A nanobody against a C_GCAxxG_C_C family protein

The starting design is a 113-residue nanobody that meets its target, a C_GCAxxG_C_C family protein from Eubacteriales, with both its CDR loops and its framework. All structures and binding outcomes described here are computed, not measured.

Target: MDKHIEKAMQLRSNAMCPNCAETIMMTYAEELGLSESQMKALGTNFGGGMKSGSTCGAVTGALMVLGALGISDPHIVGEFQRKMKENHNGMINCFDLLRANAQAGGQKKPHCDGMIKEAIELIEEYR

Starting design: QVQLQESGGGLVQAGGSLRLSCAASGNTSDIYMMGWYRQAPGKEREFVAAINWFGDTYYADSVKGRFTISRDNAKNTVYLQMNSLKPEDTAVYYCASNLGEYWGQGTQVTVSS

Modelled complex:
Amino acid sequence: MDKHIEKAMQLRSNAMCPNCAETIMMTYAEELGLSESQMKALGTNFGGGMKSGSTCGAVTGALMVLGALGISDPHIVGEFQRKMKENHNGMINCFDLLRANAQAGGQKKPHCDGMIKEAIELIEEYR
Amino acid sequence: QVQLQESGGGLVQAGGSLRLSCAASGNTSDIYMMGWYRQAPGKEREFVAAINWFGDTYYADSVKGRFTISRDNAKNTVYLQMNSLKPEDTAVYYCASNLGEYWGQGTQVTVSS
């Protein structure tokens, strides 16, 4: 298991676990030279699709990490988003993703943990 | 933490109406979206309706025009007004907050023909 995925899942194992965006940000804090608390704060309002059901926090959190790693090529950023969408029937908004997940009998937390893992795999692919 | 309590379920004849309520308690200041799902025996759980912090509403096609979701922010309560009920609306109805972060226990709605 990738060390970033191990760290992220450790963070998610707590009862009061961080949201998707917070988790991805916190996972990369040490190697970016920032504290976990600073990275959590930057990601806080991106959870729950920016608290509105819009763009998934795993996507927005990962884009922030890519930017912090110095990766801003529009082709890479675009490909990241296309691959996330491809895995989810073209959907990227929390409302659409979670509605479909719930209709399939899924629980929110396992769905979101899966999104976090996918996003980290793509960060590591493009860094 | 958030606790959700549904009420208002019961037995009703086809063509009738029911109003479901979901009261939220606990750390309710973090609630930005609430909704309803339903599950009939032997079927997959189905999205019914949702309402966000701004009052935007979303409905499954099967209930549009018959069901109305509303929210009373002062009481931390969401309502589902169900009109023109059909036997296929028979299910356990679950309240959910924040895109499924918390779930209620469910309330049975039974529509007889």
């Amino acid at each position: 298991m990738d060390k970033h995925i191990e760290k992220a899942m450790q963070l998610r194992s707590n009862a009061m676990c961080p949201n998707c965006a917070e988790t991805i940000m916190m996972t990369y804090a040490e190697e970016l030279g920032l504290s976990e608390s600073q990275m959590k704060a930057l990601g806080t309002n991106f959870g729950g699709g920016m608290k509105s059901g819009s763009t998934c926090g795993a996507v927005t959190g990962a884009l922030m990490v890519l930017g912090a790693l110095g990766i801003s090529d529009p082709h890479i950023v675009g490909e990241f988003q296309r691959k996330m969408k491809e895995n989810h029937n073209g959907m990227i908004n929390c409302f659409d993703l979670l509605r479909a997940n719930a209709q399939a009998g899924g629980q929110k937390k396992p769905h979101c943990d899966g999104m976090i893992k996918e996003a980290i795999e793509l960060i590591e692919e493009y860094r | 933490q958030v606790q959700l309590q549904e009420s208002g379920g019961g037995l009703v004849q086809a063509g009738g109406s029911l109003r479901l309520s979901c009261a939220a308690s606990g750390n309710t200041s973090d609630i930005y979206m609430m909704g309803w799902y339903r599950q009939a025996p032997g079927k997959e759980r189905e999205f019914v309706a949702a309402i966000n912090w701004f009052g935007d509403t979303y409905y499954a096609d099967s209930v549009k025009g018959r069901f109305t979701i509303s929210r009373d922010n002062a009481k931390n309560t969401v309502y589902l007004q169900m009109n023109s009920l059909k036997p296929e609306d028979t299910a356990v109805y679950y309240c959910a907050s924040n895109l499924g972060e918390y779930w209620g226990q469910g309330t049975q709605v039974t529509v007889s023909s």

Residues are numbered sequentially along each chain, not by an antibody scheme. The binder's M33, F47, Y58 and L99 surround the target's helical F95. F47 also reaches target R99 and Q103, and L99 reaches target C94 and L98. Binder Y32 rests against target loop residues G48 and K51, binder Y37 against target A102, and binder E101 against target K108. Each trial mutates the binder in the best design so far, called the template.

Trial 1 makes I31D and M33Y in CDR1. I31 has no lasting contact with the target, while M33 lies against target F95. Predicted binding is essentially unchanged, and the template stays. D31 also makes no lasting contact. Y33 keeps F95, extends to target S52 and G53, and hydrogen-bonds to the S52 backbone, but binder L99 loses target C94. The gains and losses may cancel.

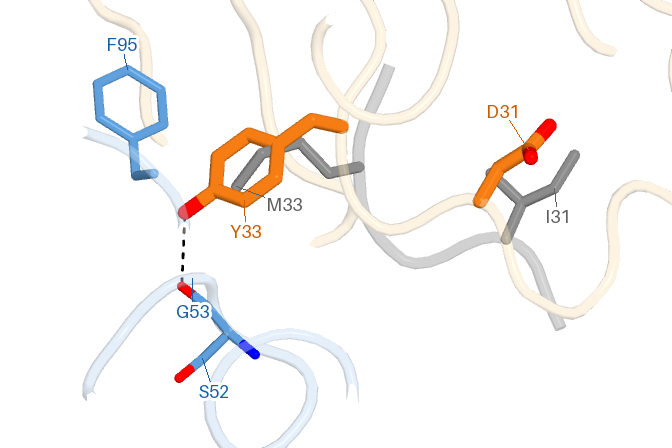
M33Y and I31D with target S52, G53 and F95, showing old side chains in gray, new ones in orange and target residues in blue. Dashes in these pictures mark polar contacts in a single prediction; the text goes by what most predictions agree on, which may be fewer bonds.

Trial 2 combines M33Y with Y58K in CDR2, where both old residues touch target F95. The modelled interaction gets much stronger, and both mutations enter the template. Y33 spans target S52, G53 and F95, and K58 stays against F95. Lysine may suit this spot because it can lay its hydrocarbon stem along an aromatic ring while its charge stays in water. The contrast with trial 1 points to K58, although I31D could have masked a benefit of Y33 there.

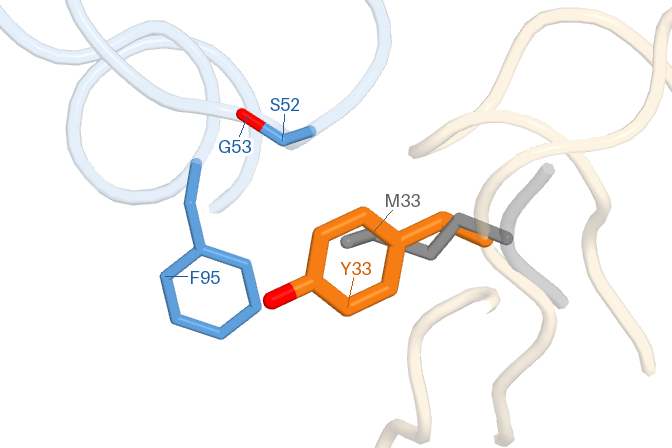
M33Y beside target S52, G53 and F95.

Trial 3 pairs K58Y with E101D in CDR3. K58 touches target F95, and E101 touches target K108. The predicted effect is strongly negative. The binder can no longer be placed reliably, so there are no new contacts to interpret. Undoing the lysine is a plausible cause, but the shorter acid at 101 may contribute.

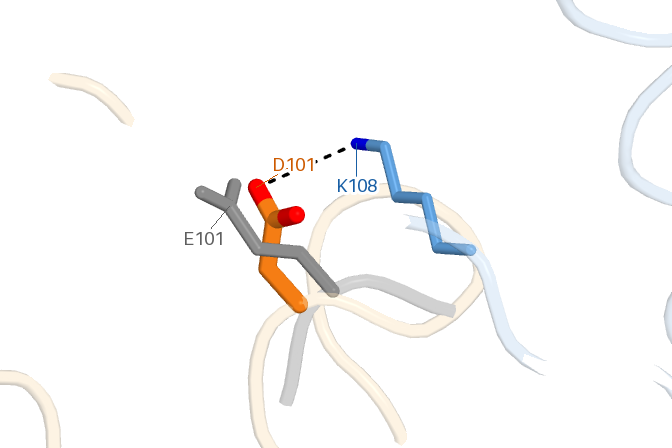
E101D near target K108.

Trial 4 introduces K58F and N98W. K58 lies against target F95, while N98 in CDR3 only grazes target K108. This is a far poorer predicted binder, with no dependable docking position. A rigid ring may be a poor substitute for the flexible lysine, or tryptophan may be too bulky at 98.

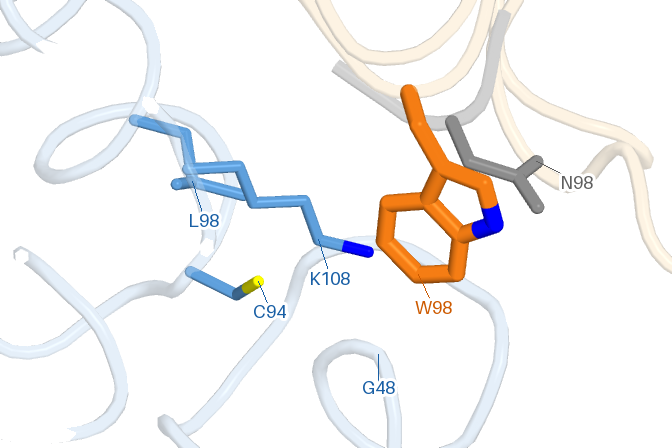
N98W with target G48, C94, L98 and K108.

Trial 5 makes Y32N and K58I. Y32 covers target G48 and K51, and K58 meets target F95. The pair is predicted to impair binding severely, and the binder's placement becomes uncertain. Asparagine gives up a broad aromatic face, and isoleucine is shorter than lysine and uncharged, so either could be responsible.

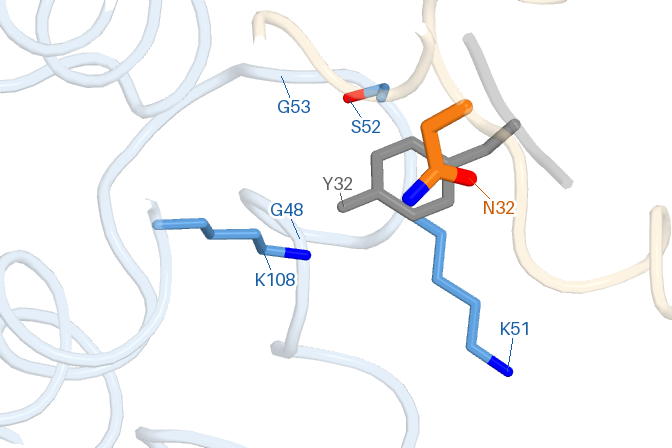
Y32N with target G48, K51, S52, G53 and K108.

Trial 6 brings T28I and Y32F to CDR1. T28 has no persistent target contact, and Y32 rests on target G48 and K51. The pair is predicted to improve binding, and both mutations are carried into the template. I28 makes no persistent contact either, while F32 keeps G48 and K51 and adds target C94, which binder L99 gives up. In the framework, Y37 gains target Q103 and R45 hydrogen-bonds to the backbone of target A102. Removing the hydroxyl may let the ring settle nearer the nonpolar cysteine, though a role for I28 cannot be excluded.

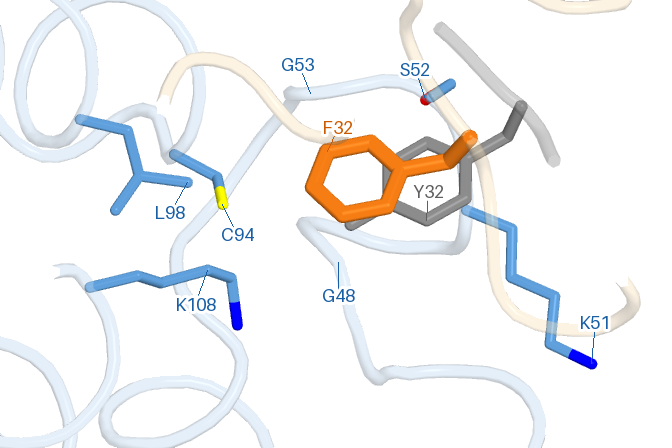
Y32F with target G48, K51, C94 and neighbouring residues.

Trial 7 tries F32Y with F54D in CDR2. F32 touches target G48, K51 and C94, and F54 brushes target K51 and S52. The modelled interaction gets weaker. Y32 loses C94, D54 makes no lasting contact, and the framework links gained in trial 6 disappear. That reversal fits a preference for phenylalanine at 32, but the loss of the ring at 54 may matter too.

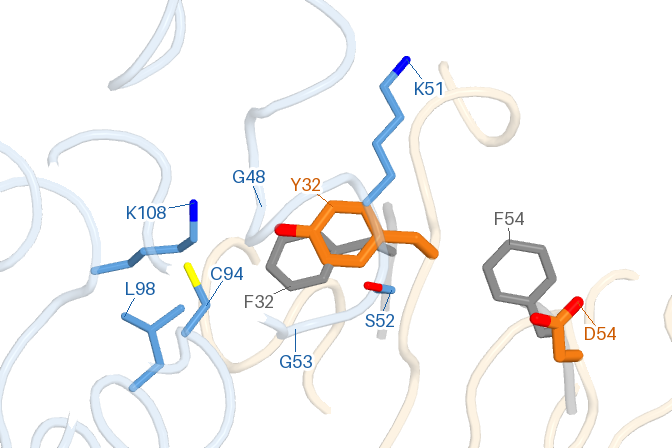
F32Y and F54D with target G48, K51, S52, C94 and neighbouring residues.

Trial 8 makes F54W and, in CDR3, L99Y. F54 skims target K51 and S52, while L99 sits against target F95 and L98. The result is a much poorer predicted binder that finds no reliable position. Both side chains grow, and a large, hydroxyl-bearing ring may be hard to fit at the central position 99.

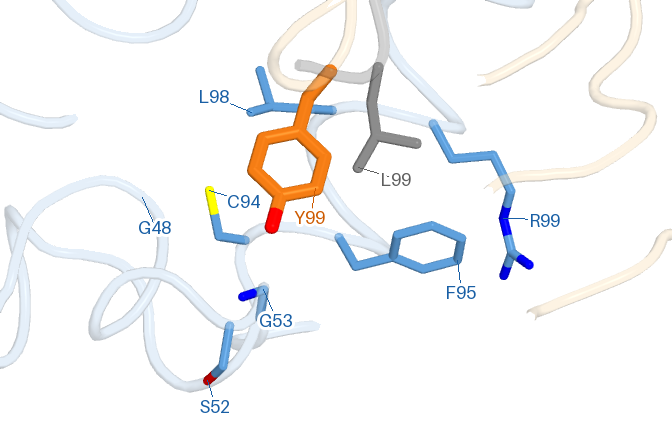
L99Y with target C94, F95, L98 and neighbouring residues.

Trial 9 combines F32L with A50M in CDR2. F32 contacts target G48, K51 and C94, and A50 only just reaches target F95. Predicted binding is greatly impaired, and the model gives no trustworthy arrangement. Leucine offers less surface than the ring, and methionine could crowd the space around F95.

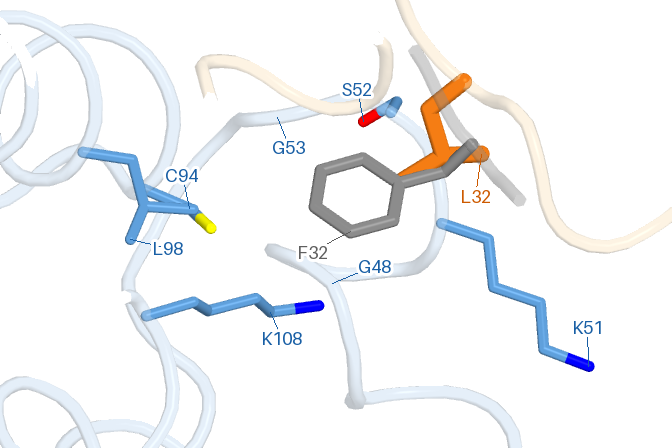
F32L with target G48, K51, C94 and neighbouring residues.

Trial 10 introduces F54Y and L99P. F54 lightly touches target K51 and S52, and L99 lies on target F95 and L98. The modelled interaction becomes far weaker. Y54 now rests on target S52, and P99 touches target F95, L98 and R99. However, binder Y37 loses target Q103, and the hydrogen bonds from binder R45 to target A102 and from the binder's F47 backbone to Q103 break. Proline may reshape CDR3 enough to shift the framework against the helix.

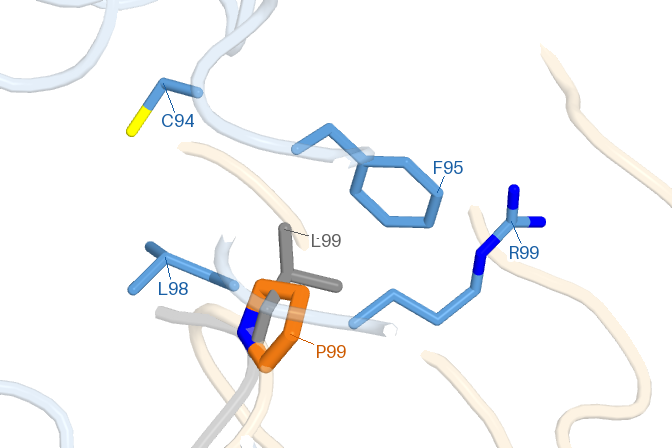
L99P with target C94, F95, L98 and R99.

Trial 11 pairs N52Q in CDR2 with E101T. Binder N52 grazes the target's S52, and E101 lies against target K108. The predicted effect is negative and large. Q52 still makes only a glancing contact, while T101 and the backbone of binder N98 hydrogen-bond to K108. The same framework links are lost as in trial 10, which may outweigh the new bonds, as may the removal of a negative charge beside the lysine.

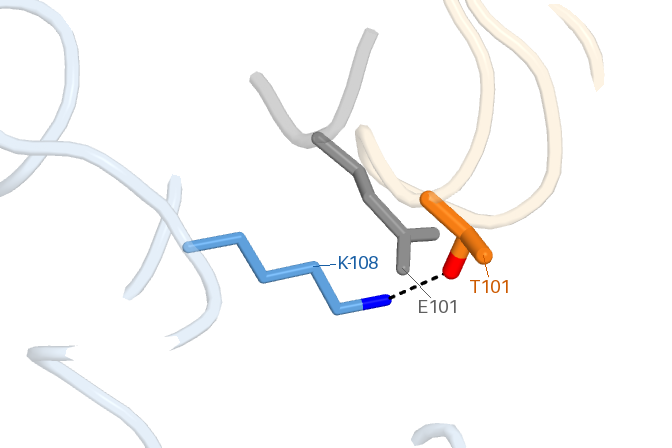
E101T beside target K108.

Trial 12 makes W53I in CDR2 and E101D. W53 brushes target K51, and E101 contacts target K108. This design is a poorer predicted binder. I53 has no lasting contact, while D101 forms a salt bridge with K108. Binder F32, A50 and L99 gain small footholds on target S52, F95 and C94 respectively, but Y37 loses target Q103 and R45 loses its hydrogen bond. The shorter acid may draw the binder into a less favorable position, or the tryptophan may matter more than its light contact suggests.

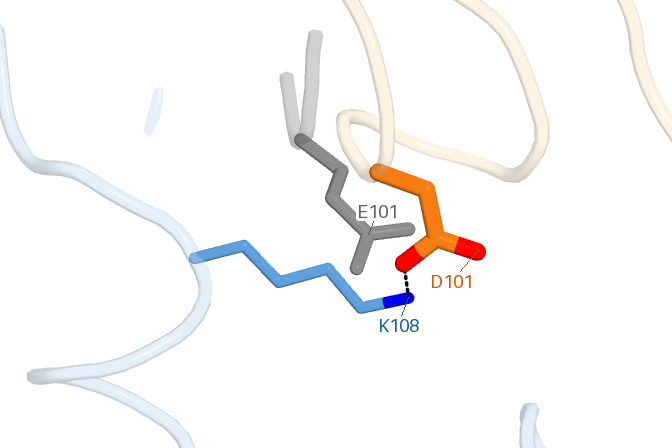
E101D beside target K108.

Trial 13 tries F32P and W53Y. F32 spans target G48, K51 and C94, and W53 skims K51. These mutations are predicted to impair binding heavily. P32 retains only K51, and Y53 has no persistent contact. The uncovering of G48 and C94 is a likely cause, and proline may also distort CDR1.

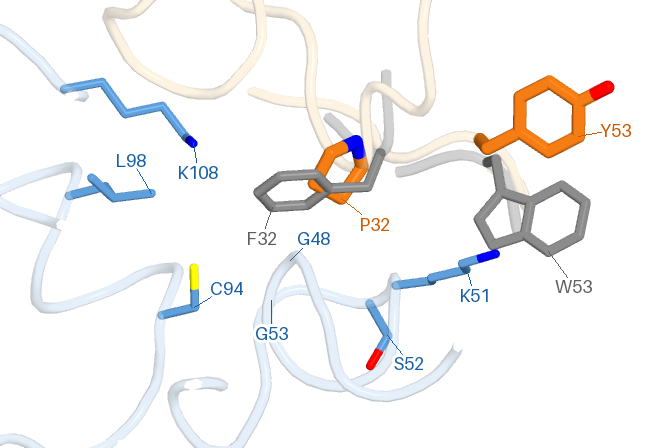
F32P and W53Y with target G48, K51, C94 and neighbouring residues.

Trial 14 combines F32L with Y33F. F32 touches target G48, K51 and C94, and in the current template Y33 touches target F95. The modelled interaction weakens sharply. L32 keeps G48 and K51 but misses C94, while F33 contacts target S52, G53 and F95. Leucine may fill the space at 32 less well than phenylalanine. The hydroxyl of Y33 could also matter, although the contacts do not show why.

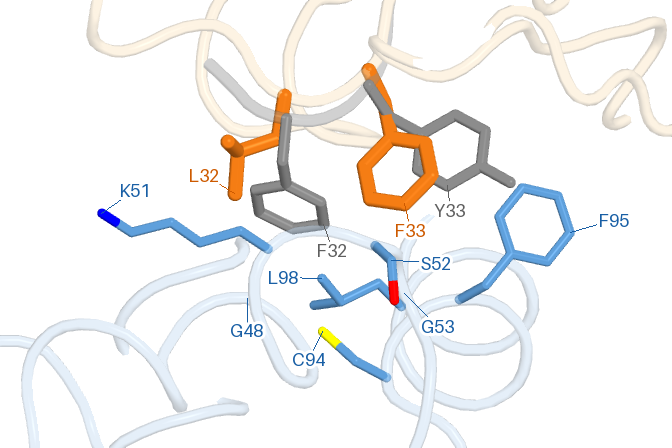
F32L and Y33F with target G48, K51, S52, G53, C94 and F95.

Trial 15 introduces F54Q and N98E. F54 grazes target K51 and S52, and N98 now lies against target K108. The predicted effect is strongly negative. Q54 keeps the light contacts, E98 and binder E101 both form salt bridges with K108, and binder Y33 hydrogen-bonds to the backbone of target G53. These gains do not explain the outcome. The cost may lie in crowding two acids together, or in losing the ring at 54.

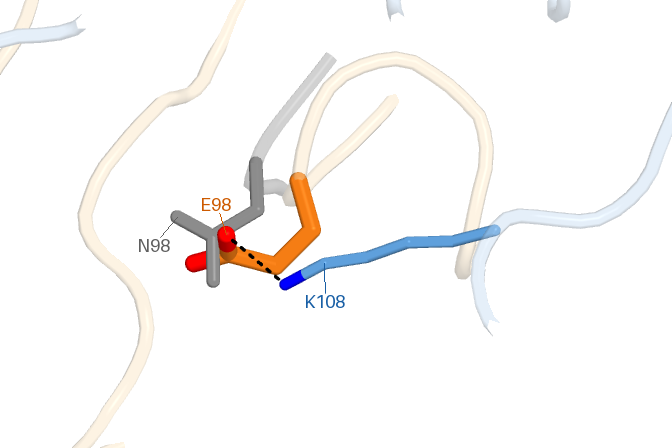
N98E beside target K108.

Trial 16 makes F54I and L99F. F54 brushes target K51 and S52, while L99 meets target F95 and L98. The pair is predicted to impair binding. I54 has no lasting contact, and F99 keeps F95 and L98 and adds target G53. Binder E44 gains a hydrogen bond to target Q103, but Y33 loses F95, Y37 loses Q103, and the R45 hydrogen bond breaks. The larger ring at 99 may win its space at the expense of its neighbours.

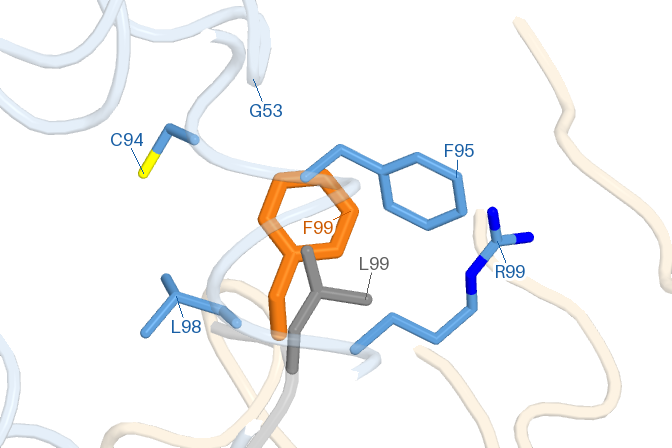
L99F with target G53, C94, F95, L98 and R99.

Trial 17 pairs N52S with E101M. Binder N52 lightly touches the target's S52, and E101 rests on target K108. The design is a far poorer predicted binder, and its position on the target is unresolved. Methionine removes the charge that complements K108, while serine might alter how CDR2 is held.

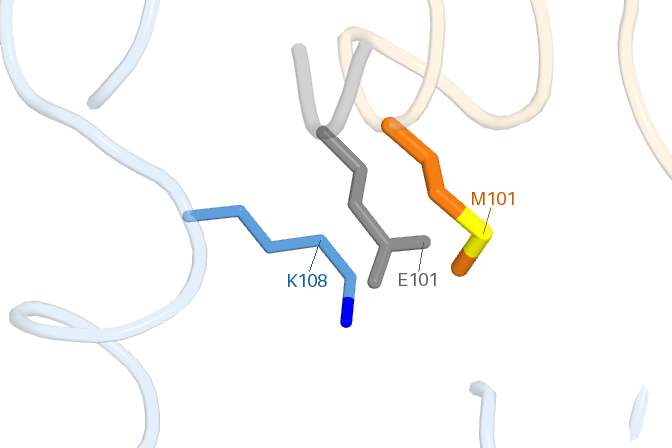
E101M near target K108.

Trial 18 combines N98W and L99S. N98 contacts target K108, and L99 contacts target F95 and L98. The modelled interaction gets much weaker, with no reliable placement. Serine removes a hydrophobic side chain from the middle of the interface, and tryptophan at 98 again coincides with an uncertain complex, as in trial 4.

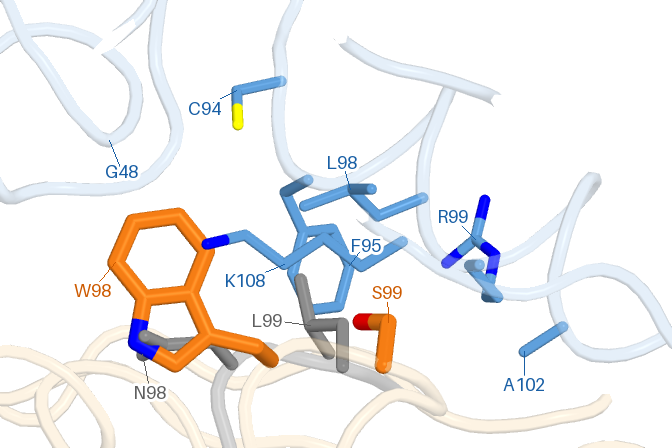
L99S and N98W with target F95, L98, K108 and neighbouring residues.

The best design overall is the template from trial 6, carrying T28I, Y32F, M33Y and Y58K. It is a far better predicted binder than the start, and its interface is modelled with confidence.

Final design: QVQLQESGGGLVQAGGSLRLSCAASGNISDIFYMGWYRQAPGKEREFVAAINWFGDTKYADSVKGRFTISRDNAKNTVYLQMNSLKPEDTAVYYCASNLGEYWGQGTQVTVSS

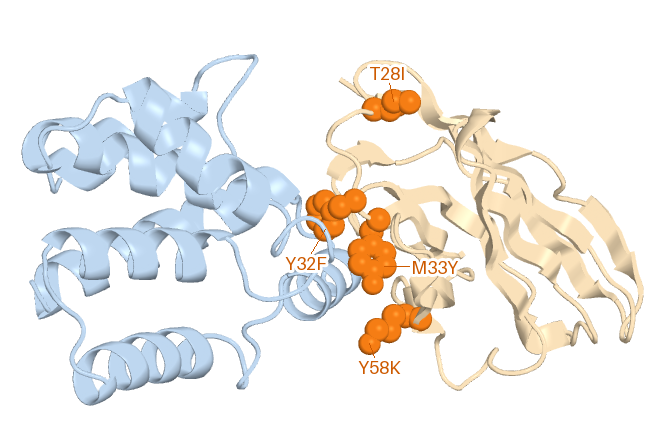
The final complex, with the target in pale blue, the binder in pale orange and side chains that differ from the start as orange spheres.

The predictions favor a binder that surrounds target F95 with tyrosine at 33, phenylalanine at 47, lysine at 58 and leucine at 99, which also covers target L98. They favor phenylalanine at 32, a flat, nonpolar ring spanning target G48, K51 and C94. The framework carries the other side of the interface, with Y37, R45, F47 and W103 against the target helix around A102 and Q103, and its links there are often lost in poorer predicted binders. Beside target K108, neutral N98 and acidic E101 are the preferred pair.

Because every trial changes two residues, these preferences are inferences. The predictions discourage aromatic or branched replacements for K58, smaller or more polar residues at 32, and rings or serine at 99. They also give no support to replacing the lightly contacting CDR2 residues A50, N52, W53 and F54. Extra salt bridges or hydrogen bonds to target K108 appear only in designs predicted to bind less well, so the models favor preserving the fit around F95 and the framework contacts over adding polar bonds.